# Changing a minibinder against a DUF1492 domain-containing protein

The target is a DUF1492 domain-containing protein, or possibly one domain of it.

Target sequence: MDLKQLAKFEKLVQSKKREIEALRAGIVNTPDYQSQRVKHSKQNAAEDQVVKRIEKIEQLETELAQLYADYSELSARIDAITDPVASLIMRLKYINGYPWPIIKRTLPYYSQSSLYDYHKKGLEELEQTTSKKKTERVS

Starting binder: SNGARAAMAAIRDDALAALESGELDYDEADLAVFMAADRVFKRESAGYSPEEKARLQDLIDDITIEIWKLLQALDEELENQ

Co-folded model of the target and the binder:
């Protein structure tokens, strides 16, 4: 998960949750196969559709779990930024999703150039952590 | 202040067009407006007293927040397409 996806995290989660709810509603509204006489042949197409919906739900739940794991990891990396002001600004921007003018209004004692410098410092630390992970991997 | 309002309206229109076309994403557009607004403040506040600078800064900040609301609404529309 990159910073752009982190800022959209809540929307991504809600989109997947809504899709799961729609798929589950479709399963509940499907005729009860246990109470119907189903031929051995191609009448199993309706059962195949239910199975495919269940598989999609499981896929989406796995993707949700991965989203939460990625969010937690990236959030922890932001919290680990050594300069506490840089960490705060990065958290306001990318975890809380605030636009720059709201960040400025939230932190009125910081000049705009200070906000920019702290943000740049936070990005540089985050990039260094990403580069260390890439370098530590076996090529 | 009429000069600042005209400049901010141009920044608004450019940022919305850049977001609509995909030249900038939402975060890039937000930053671009923020930086452009600072340039407008510095240009338009030349020779102002501290009180006049504070009033102009508040005006530009308020307009910048309104531009952000438009960017957010447009970004949401584009994601729903």
């Amino acid at each position: 998960m990159d910073l752009k996806q982190l800022a959209k995290f809540e929307k991504l989660v809600q989109s997947k949750k809504r899709e799961i709810e729609a798929l589950r509603a479709g399963i509940v509204n499907t005729p009860d196969y246990q109470s119907q006489r189903v031929k051995h042949s191609k009448q199993n197409a309706a059962e195949d559709q239910v199975v495919k919906r269940i598989e999609k739900i499981e896929q989406l739940e796995t993707e949700l779990a991965q989203l939460y794991a990625d969010y937690s990891e990236l959030s922890a990396r932001i919290d680990a930024i050594t300069d506490p002001v840089a960490s705060l600004i990065m958290r306001l921007k990318y975890i809380n999703g605030y636009p720059w003018p709201i960040i400025k209004r939230t932190l009125p004692y910081y000049s705009q150039s200070s906000l920019y410098d702290y943000h740049k410092k936070g990005l540089e630390e985050l990039e260094q952590t990403t580069s260390k992970k890439k370098t530590e991997r076996v090529s | 202040s009429n000069g600042a309002r005209a400049a901010m309206a141009a920044i608004r229109d450019d940022a919305l067009a850049a977001l609509e076309s995909g030249e900038l994403d939402y975060d890039e557009a937000d930053l671009a407006v923020f930086m452009a607004a600072d340039r407008v403040f510095k240009r338009e506040s030349a020779g102002y007293s501290p009180e006049e600078k504070a009033r102009l800064q508040d005006l530009i900040d308020d307009i910048t927040i309104e531009i952000w609301k438009l960017l957010q609404a447009l970004d949401e529309e584009l994601e729903n397409q």

All structures and effects on binding below are computed estimates, not measurements.

Mutant 1. The binder received leucine in place of both Phe34 and Met35, in helix 2. Phe34 had rested against the target's Trp100, Lys104 and Gln112, with a backbone hydrogen bond to Gln112, while Met35 grazed Gln112 and Tyr116. The predicted outcome was a gain in binding, and this mutant became the incumbent. Leu34 kept Trp100 and Gln112, Leu35 settled against Tyr116, and the binder's Leu31 and Asp38 reached Tyr116 and Ser113, respectively. The leucines probably fitted this aromatic patch well enough to outweigh lost contacts, including salt bridges from helix 3.

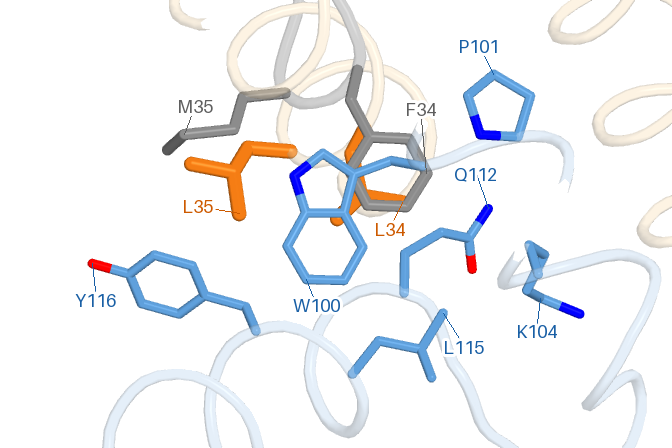
Leucines at 34 and 35 near the target's Trp100, Gln112 and Tyr116, with old side chains gray, new ones orange and target residues blue. Each close-up shows one of several predicted models, with close polar atoms joined by dashes; the text goes by what most predictions agree on, which may be fewer bonds.

Mutant 2. Proline went in place of Asp30 and methionine in place of Ala37. Asp30 had formed a salt bridge with the target's Lys93, lain against Pro99 and Trp100, and hydrogen-bonded to the Trp100 backbone; Ala37 only brushed Gln112. The prediction was that these changes greatly weakened binding. No reliable complex emerged. Proline carries no charge and disrupts helices, making it the likelier culprit, though methionine may have contributed.

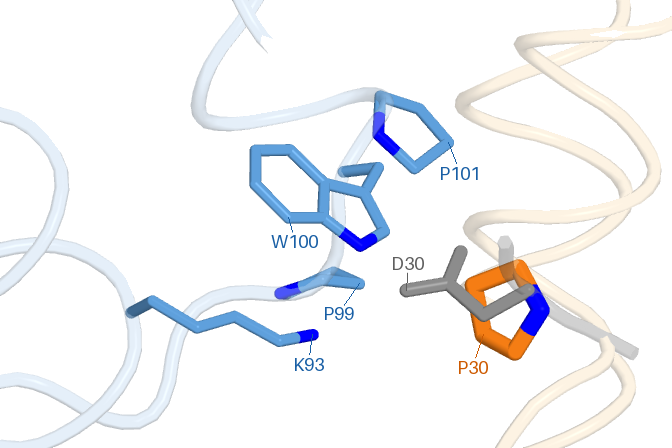
Proline at 30, overlaid on the incumbent's pose, beside the target's Lys93 and Trp100.

Mutant 3. This carried glutamate in place of Asp25, tryptophan in place of Asp30 and isoleucine in place of Leu31. Asp25, in a loop, had paired with the target's Lys4, Asp30 with Lys93, and Leu31 had touched Trp100 and Tyr116. With these changes, predicted affinity fell sharply. The binder could not be placed with confidence. Exchanging a small acid for a bulky, neutral ring beside Lys93 was plausibly the most damaging step.

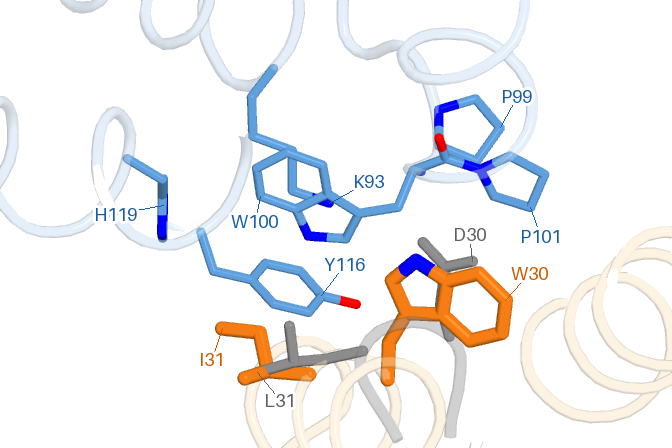
Tryptophan at 30 and isoleucine at 31 near the target's Lys93, Trp100 and Tyr116.

Mutant 4. The changes were alanine in place of Asp27, which skimmed the target's Lys4, and aspartate in place of Leu34, which lay on Trp100 and Gln112. The modelled hold on the target was much looser. The binder shifted: Ala27 met Lys4, Asp34 kept only Trp100, and Asp30 lost its contacts with Pro99 and Trp100. A charge pressed against a tryptophan ring was probably a poor substitute for leucine's hydrocarbon.

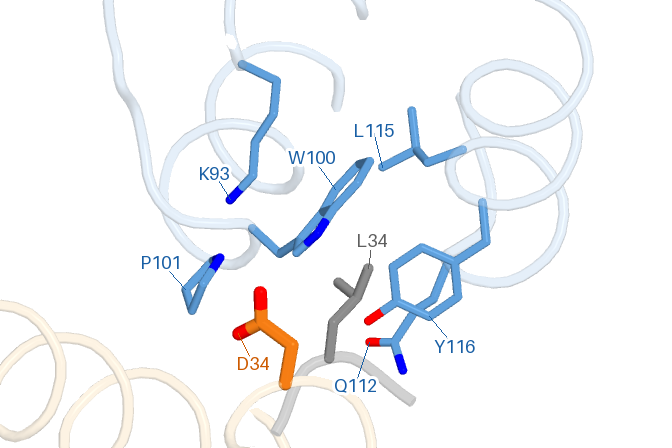
Aspartate at 34 beside the target's Trp100 and Gln112.

Mutant 5. Phenylalanine stood in place of Leu31, leucine in place of Asp38 and threonine in place of Ile65. Leu31 had touched the target's Trp100 and Tyr116. Asp38 had met Gln112 and Ser113, hydrogen-bonding to the latter's backbone, and Ile65, in helix 3, had covered Pro101, Ile102 and Arg105. Computed binding came out far weaker than for the incumbent. There was no dependable pose; crowding at 31, a lost hydrogen bond at 38 and thinner nonpolar packing at 65 could each have mattered.

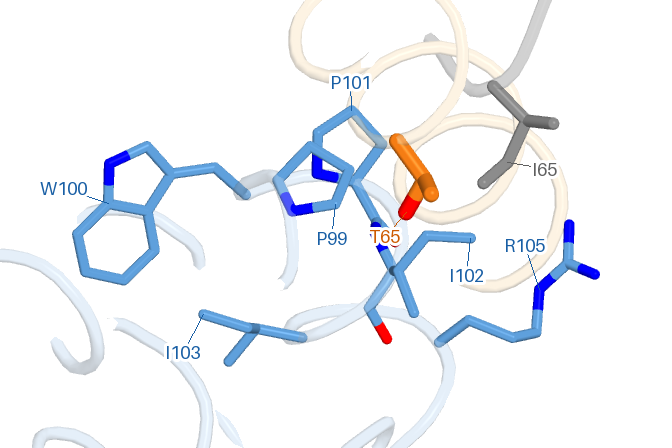
Threonine at 65, overlaid on the incumbent's pose, near the target's Pro101, Ile102 and Arg105.

Mutant 6. Asparagine went in place of Asp38, the neighbour of the target's Gln112 and Ser113, and alanine in place of Asp61, which had a salt bridge to Lys104. The pair registered as a large predicted regression from the incumbent. No convincing arrangement was found. Both changes removed negative charge facing a lysine- and arginine-rich surface, which may explain the result.

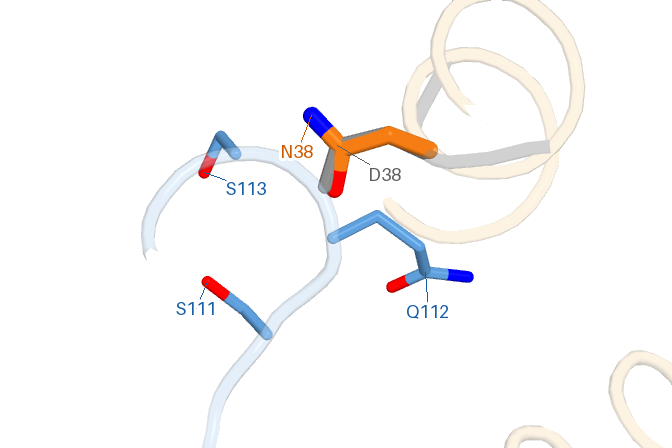
Asparagine at 38, overlaid on the incumbent's pose, beside the target's Gln112 and Ser113.

Mutant 7. The binder took tyrosine in place of Asp25, methionine in place of Lys42 and lysine in place of Ile65. Asp25 had paired with the target's Lys4, Lys42 had hardly reached Ser113, and Ile65 had lain on Pro101, Ile102 and Arg105. The expected outcome was a heavy loss of binding. The pose became uncertain, perhaps because Lys65 brought positive charge to a nonpolar patch beside Arg105 while the loop gave up an acid.

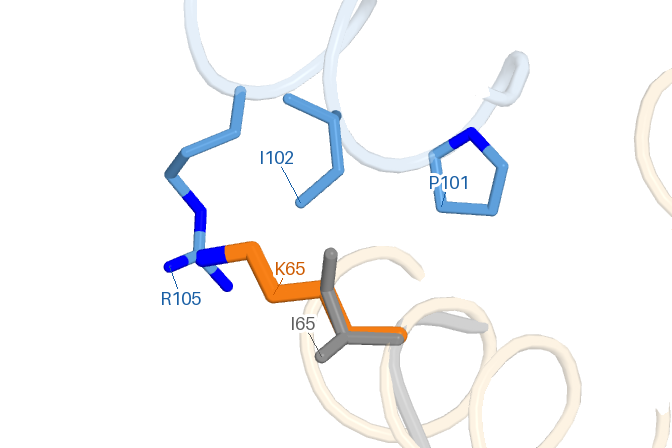
Lysine at 65, overlaid on the incumbent's pose, near the target's Pro101, Ile102 and Arg105.

Mutant 8. This had glutamine in place of Asp30, proline in place of Leu35 and isoleucine in place of Thr64. The old residues had engaged the target's Lys93 and Trp100, Tyr116, and Pro101, respectively. The best guess from modelling was that binding weakened greatly. No trustworthy complex formed. Glutamine cannot make a salt bridge and proline probably distorted helix 2, so little could be learned about isoleucine at 64.

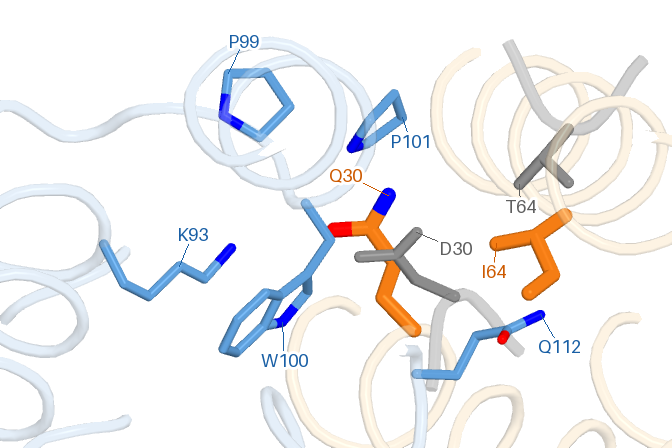
Glutamine at 30 and isoleucine at 64 near the target's Lys93, Trp100 and Pro101.

Mutant 9. Glutamate went in place of Asp27, glycine in place of Leu31 and histidine in place of Thr64. Asp27 had skimmed the target's Lys4, Leu31 had rested on Trp100 and Tyr116, and Thr64 on Pro101. With these changes, predicted affinity rose, and the mutant became the incumbent. The binder shifted, and Glu27 lay against Tyr94 and Leu123, hydrogen-bonding to Tyr94. Gly31 only brushed Tyr116, and His64 stayed on Pro101. Leu34 gained Tyr116, Leu35 gained Ser113, and Asp30 traded its hydrogen bond with the Trp100 backbone for one with the side chain; Asp25 left Lys4. Removing bulk at 31 may have let helix 2 settle where the longer acid could reach Tyr94.

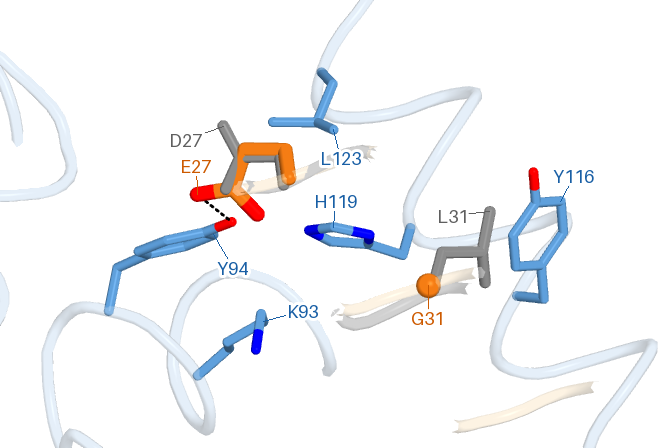
Glutamate at 27 and glycine at 31, with the old binder overlaid on the new pose, near the target's Tyr94, Tyr116 and Leu123.

Mutant 10. The changes were glycine in place of Asp38, which touched the target's Gln112, and tyrosine in place of Trp68, which lay on Pro99 in a target loop. The predicted grip was far looser. The binder had no well-defined position. Glycine may have destabilized helix 2 while removing an acid, and tyrosine offered the proline a smaller ring to lean on.

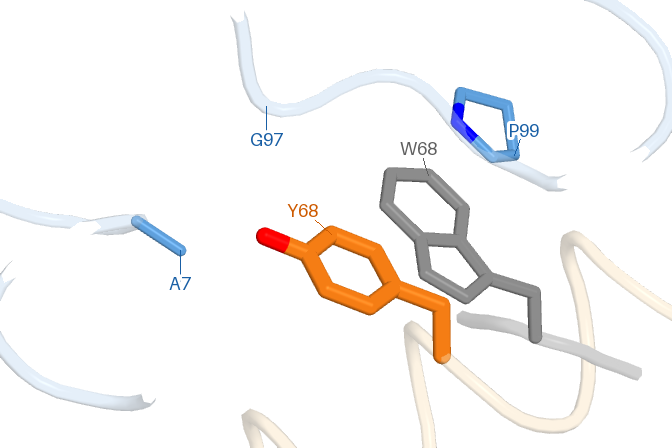
Tyrosine at 68, overlaid on the incumbent's pose, beside the target's Gly97 and Pro99.

Mutant 11. Leucine returned in place of Gly31, which grazed the target's Tyr116, and threonine in place of His64, which touched Pro101. Predicted binding came out weaker than for the incumbent. Leu31 regained Trp100 and Tyr116, and Thr64 kept Pro101, but the binder moved, and Glu27 left Tyr94 for a salt bridge with Lys93. Glutamate at 27 was thus not enough alone: its contact with Tyr94 apparently depended on Gly31, His64 or both.

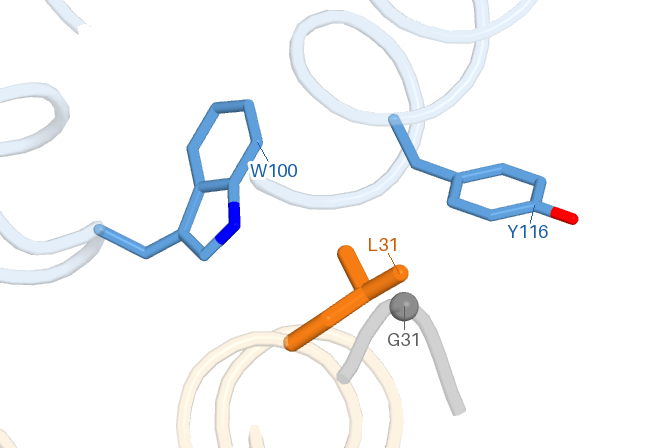
Leucine at 31 beside the target's Trp100 and Tyr116.

Mutant 12. This carried proline in place of Asp30, glutamate in place of Asp58 and asparagine in place of Asp75. Asp30 had bonded to the target's Lys93 and Trp100, Asp58 had just reached Arg105, and Asp75 had paired with Lys4. The set amounted to a steep predicted step back from the incumbent. As with the earlier replacements of Asp30, no reliable pose emerged, though neutralizing Asp75 could also have hurt.

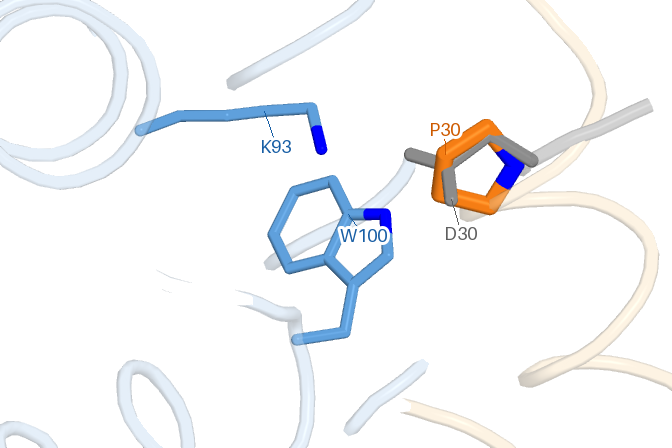
Proline at 30, overlaid on the incumbent's pose, beside the target's Lys93 and Trp100.

Mutant 13. Alanine went in place of Leu35, which lay on the target's Ser113 and Tyr116, and arginine in place of Glu76, the partner of Lys8. The computed outcome was a large loss of binding. Ala35 made no lasting contact, Arg76 only brushed Lys11, and the binder's Asp75 and Glu79 let go of Lys4. Alanine was probably too short to cover Tyr116, although the charge reversal was also a suspect.

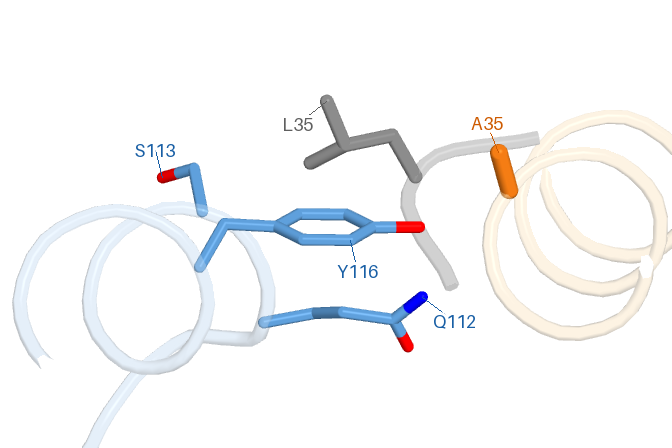
Alanine at 35 near the target's Ser113 and Tyr116.

Mutant 14. The binder received tyrosine in place of both Glu27 and Asp30, and phenylalanine in place of Asp61. Glu27 had engaged the target's Tyr94 and Leu123, Asp30 its Lys93 and Trp100, and Asp61 its Pro101 and Arg105. Modelling suggested that these changes severely weakened binding. The complex could not be modelled with confidence, presumably because the rings added bulk without replacing the acids' salt bridges.

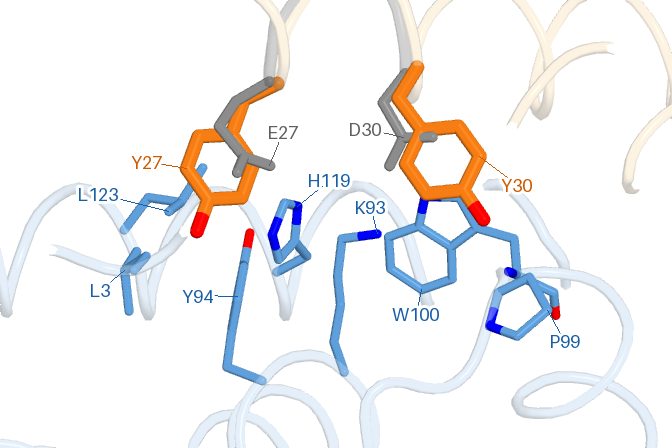
Tyrosines at 27 and 30, overlaid on the incumbent's pose, near the target's Lys93, Tyr94 and Trp100.

Mutant 15. Arginine stood in place of Glu76 and aspartate in place of Glu79, which had formed salt bridges with the target's Lys8 and Lys4, respectively. With these changes, predicted affinity stayed about where it was, and the incumbent was kept. Asp79 still paired with Lys4, while Arg76 found no stable partner. The bridge to Lys8 therefore seemed dispensable, which pointed to alanine at 35 as the main cause of the loss in mutant 13.

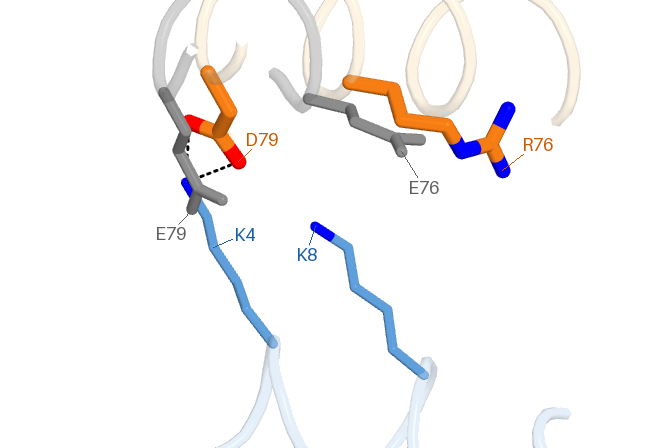
Arginine at 76 and aspartate at 79 near the target's Lys4 and Lys8.

Mutant 16. The changes were methionine in place of Glu27, which hydrogen-bonded to the target's Tyr94 and touched Leu123, and glutamate in place of Asp38, which touched Gln112. The modelled hold was much looser. In a shifted pose, Met27 lay on Ala7 and Tyr94 without the hydrogen bond, Glu38 had no consistent contact, and Asp30, Leu34 and Leu35 each lost interactions. Polarity at 27, a short side chain at 38, or both may have helped keep helix 2 seated.

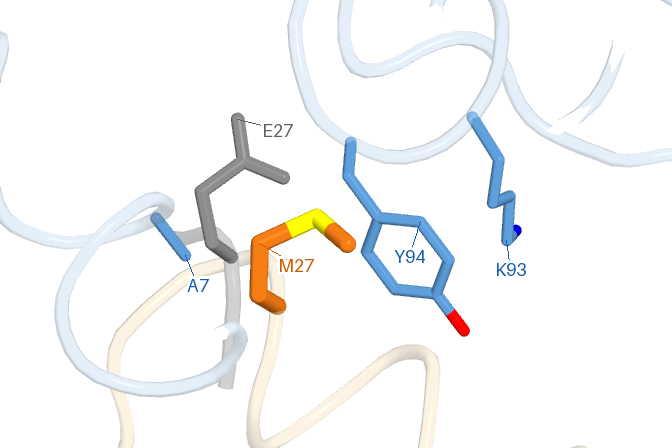
Methionine at 27, with the old binder overlaid on the new pose, near the target's Ala7 and Tyr94.

Mutant 17. Glutamine went in place of Leu35, which lay on the target's Ser113 and Tyr116, and glutamate in place of Ile65, which covered Pro99 and Pro101. Expected binding came out weaker than for the incumbent. Gln35 kept Tyr116 and Glu65 paired with Arg105, but the binder moved and Glu27 left Tyr94. The new salt bridges apparently did not repay the lost nonpolar packing.

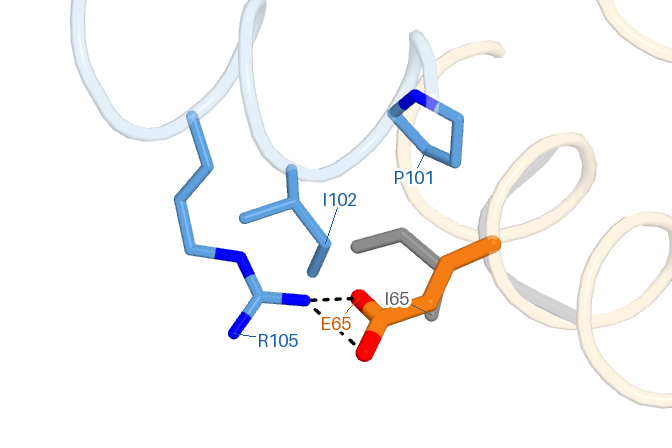
Glutamate at 65, with the old binder overlaid on the new pose, near the target's Pro101 and Arg105.

The best design overall was mutant 9, which carried Glu27, Gly31, Leu34, Leu35 and His64. It had a confidently modelled interface and was predicted to bind far better than the starting binder.

Final binder: SNGARAAMAAIRDDALAALESGELDYEEADGAVLLAADRVFKRESAGYSPEEKARLQDLIDDIHIEIWKLLQALDEELENQ

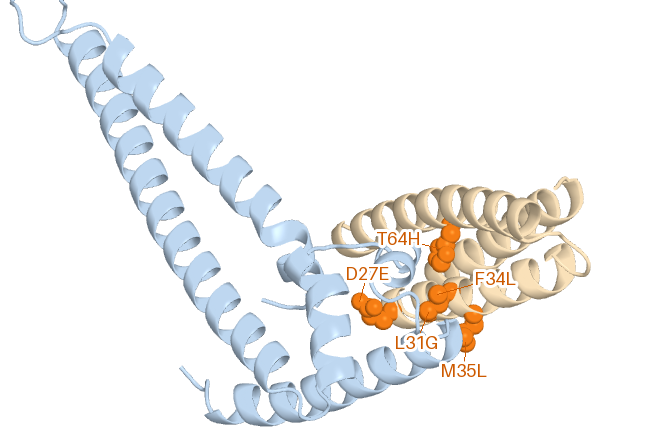
The final complex, with the target pale blue, the binder pale orange and side chains that differ from the start as orange spheres.

The predictions favored a binder that combined nonpolar packing with well-placed acids, although changes always came in groups and single positions were judged by inference. In helix 2, they favored leucines at 34 and 35 over the target's Trp100 and Tyr116, and aspartate at 30 for Lys93 and Trp100. Glutamate at 27 reached Tyr94 when accompanied by glycine at 31 and histidine at 64. Aspartate at 38 also seemed worth keeping, although its modest contact with Gln112 did not explain why every mutant that replaced it fared so poorly.

In helix 3, the predictions favored His64, Ile65 and Trp68 over the target's Pro99 and Pro101, with Asp61 facing Arg105. Acids at 75 and 79 met Lys4, while position 76 appeared tolerant. They argued against replacing Asp30, putting proline in helix 2, shrinking Leu35, exchanging interface acids for aromatic rings, and placing polar or charged side chains at 34, 35 or 65.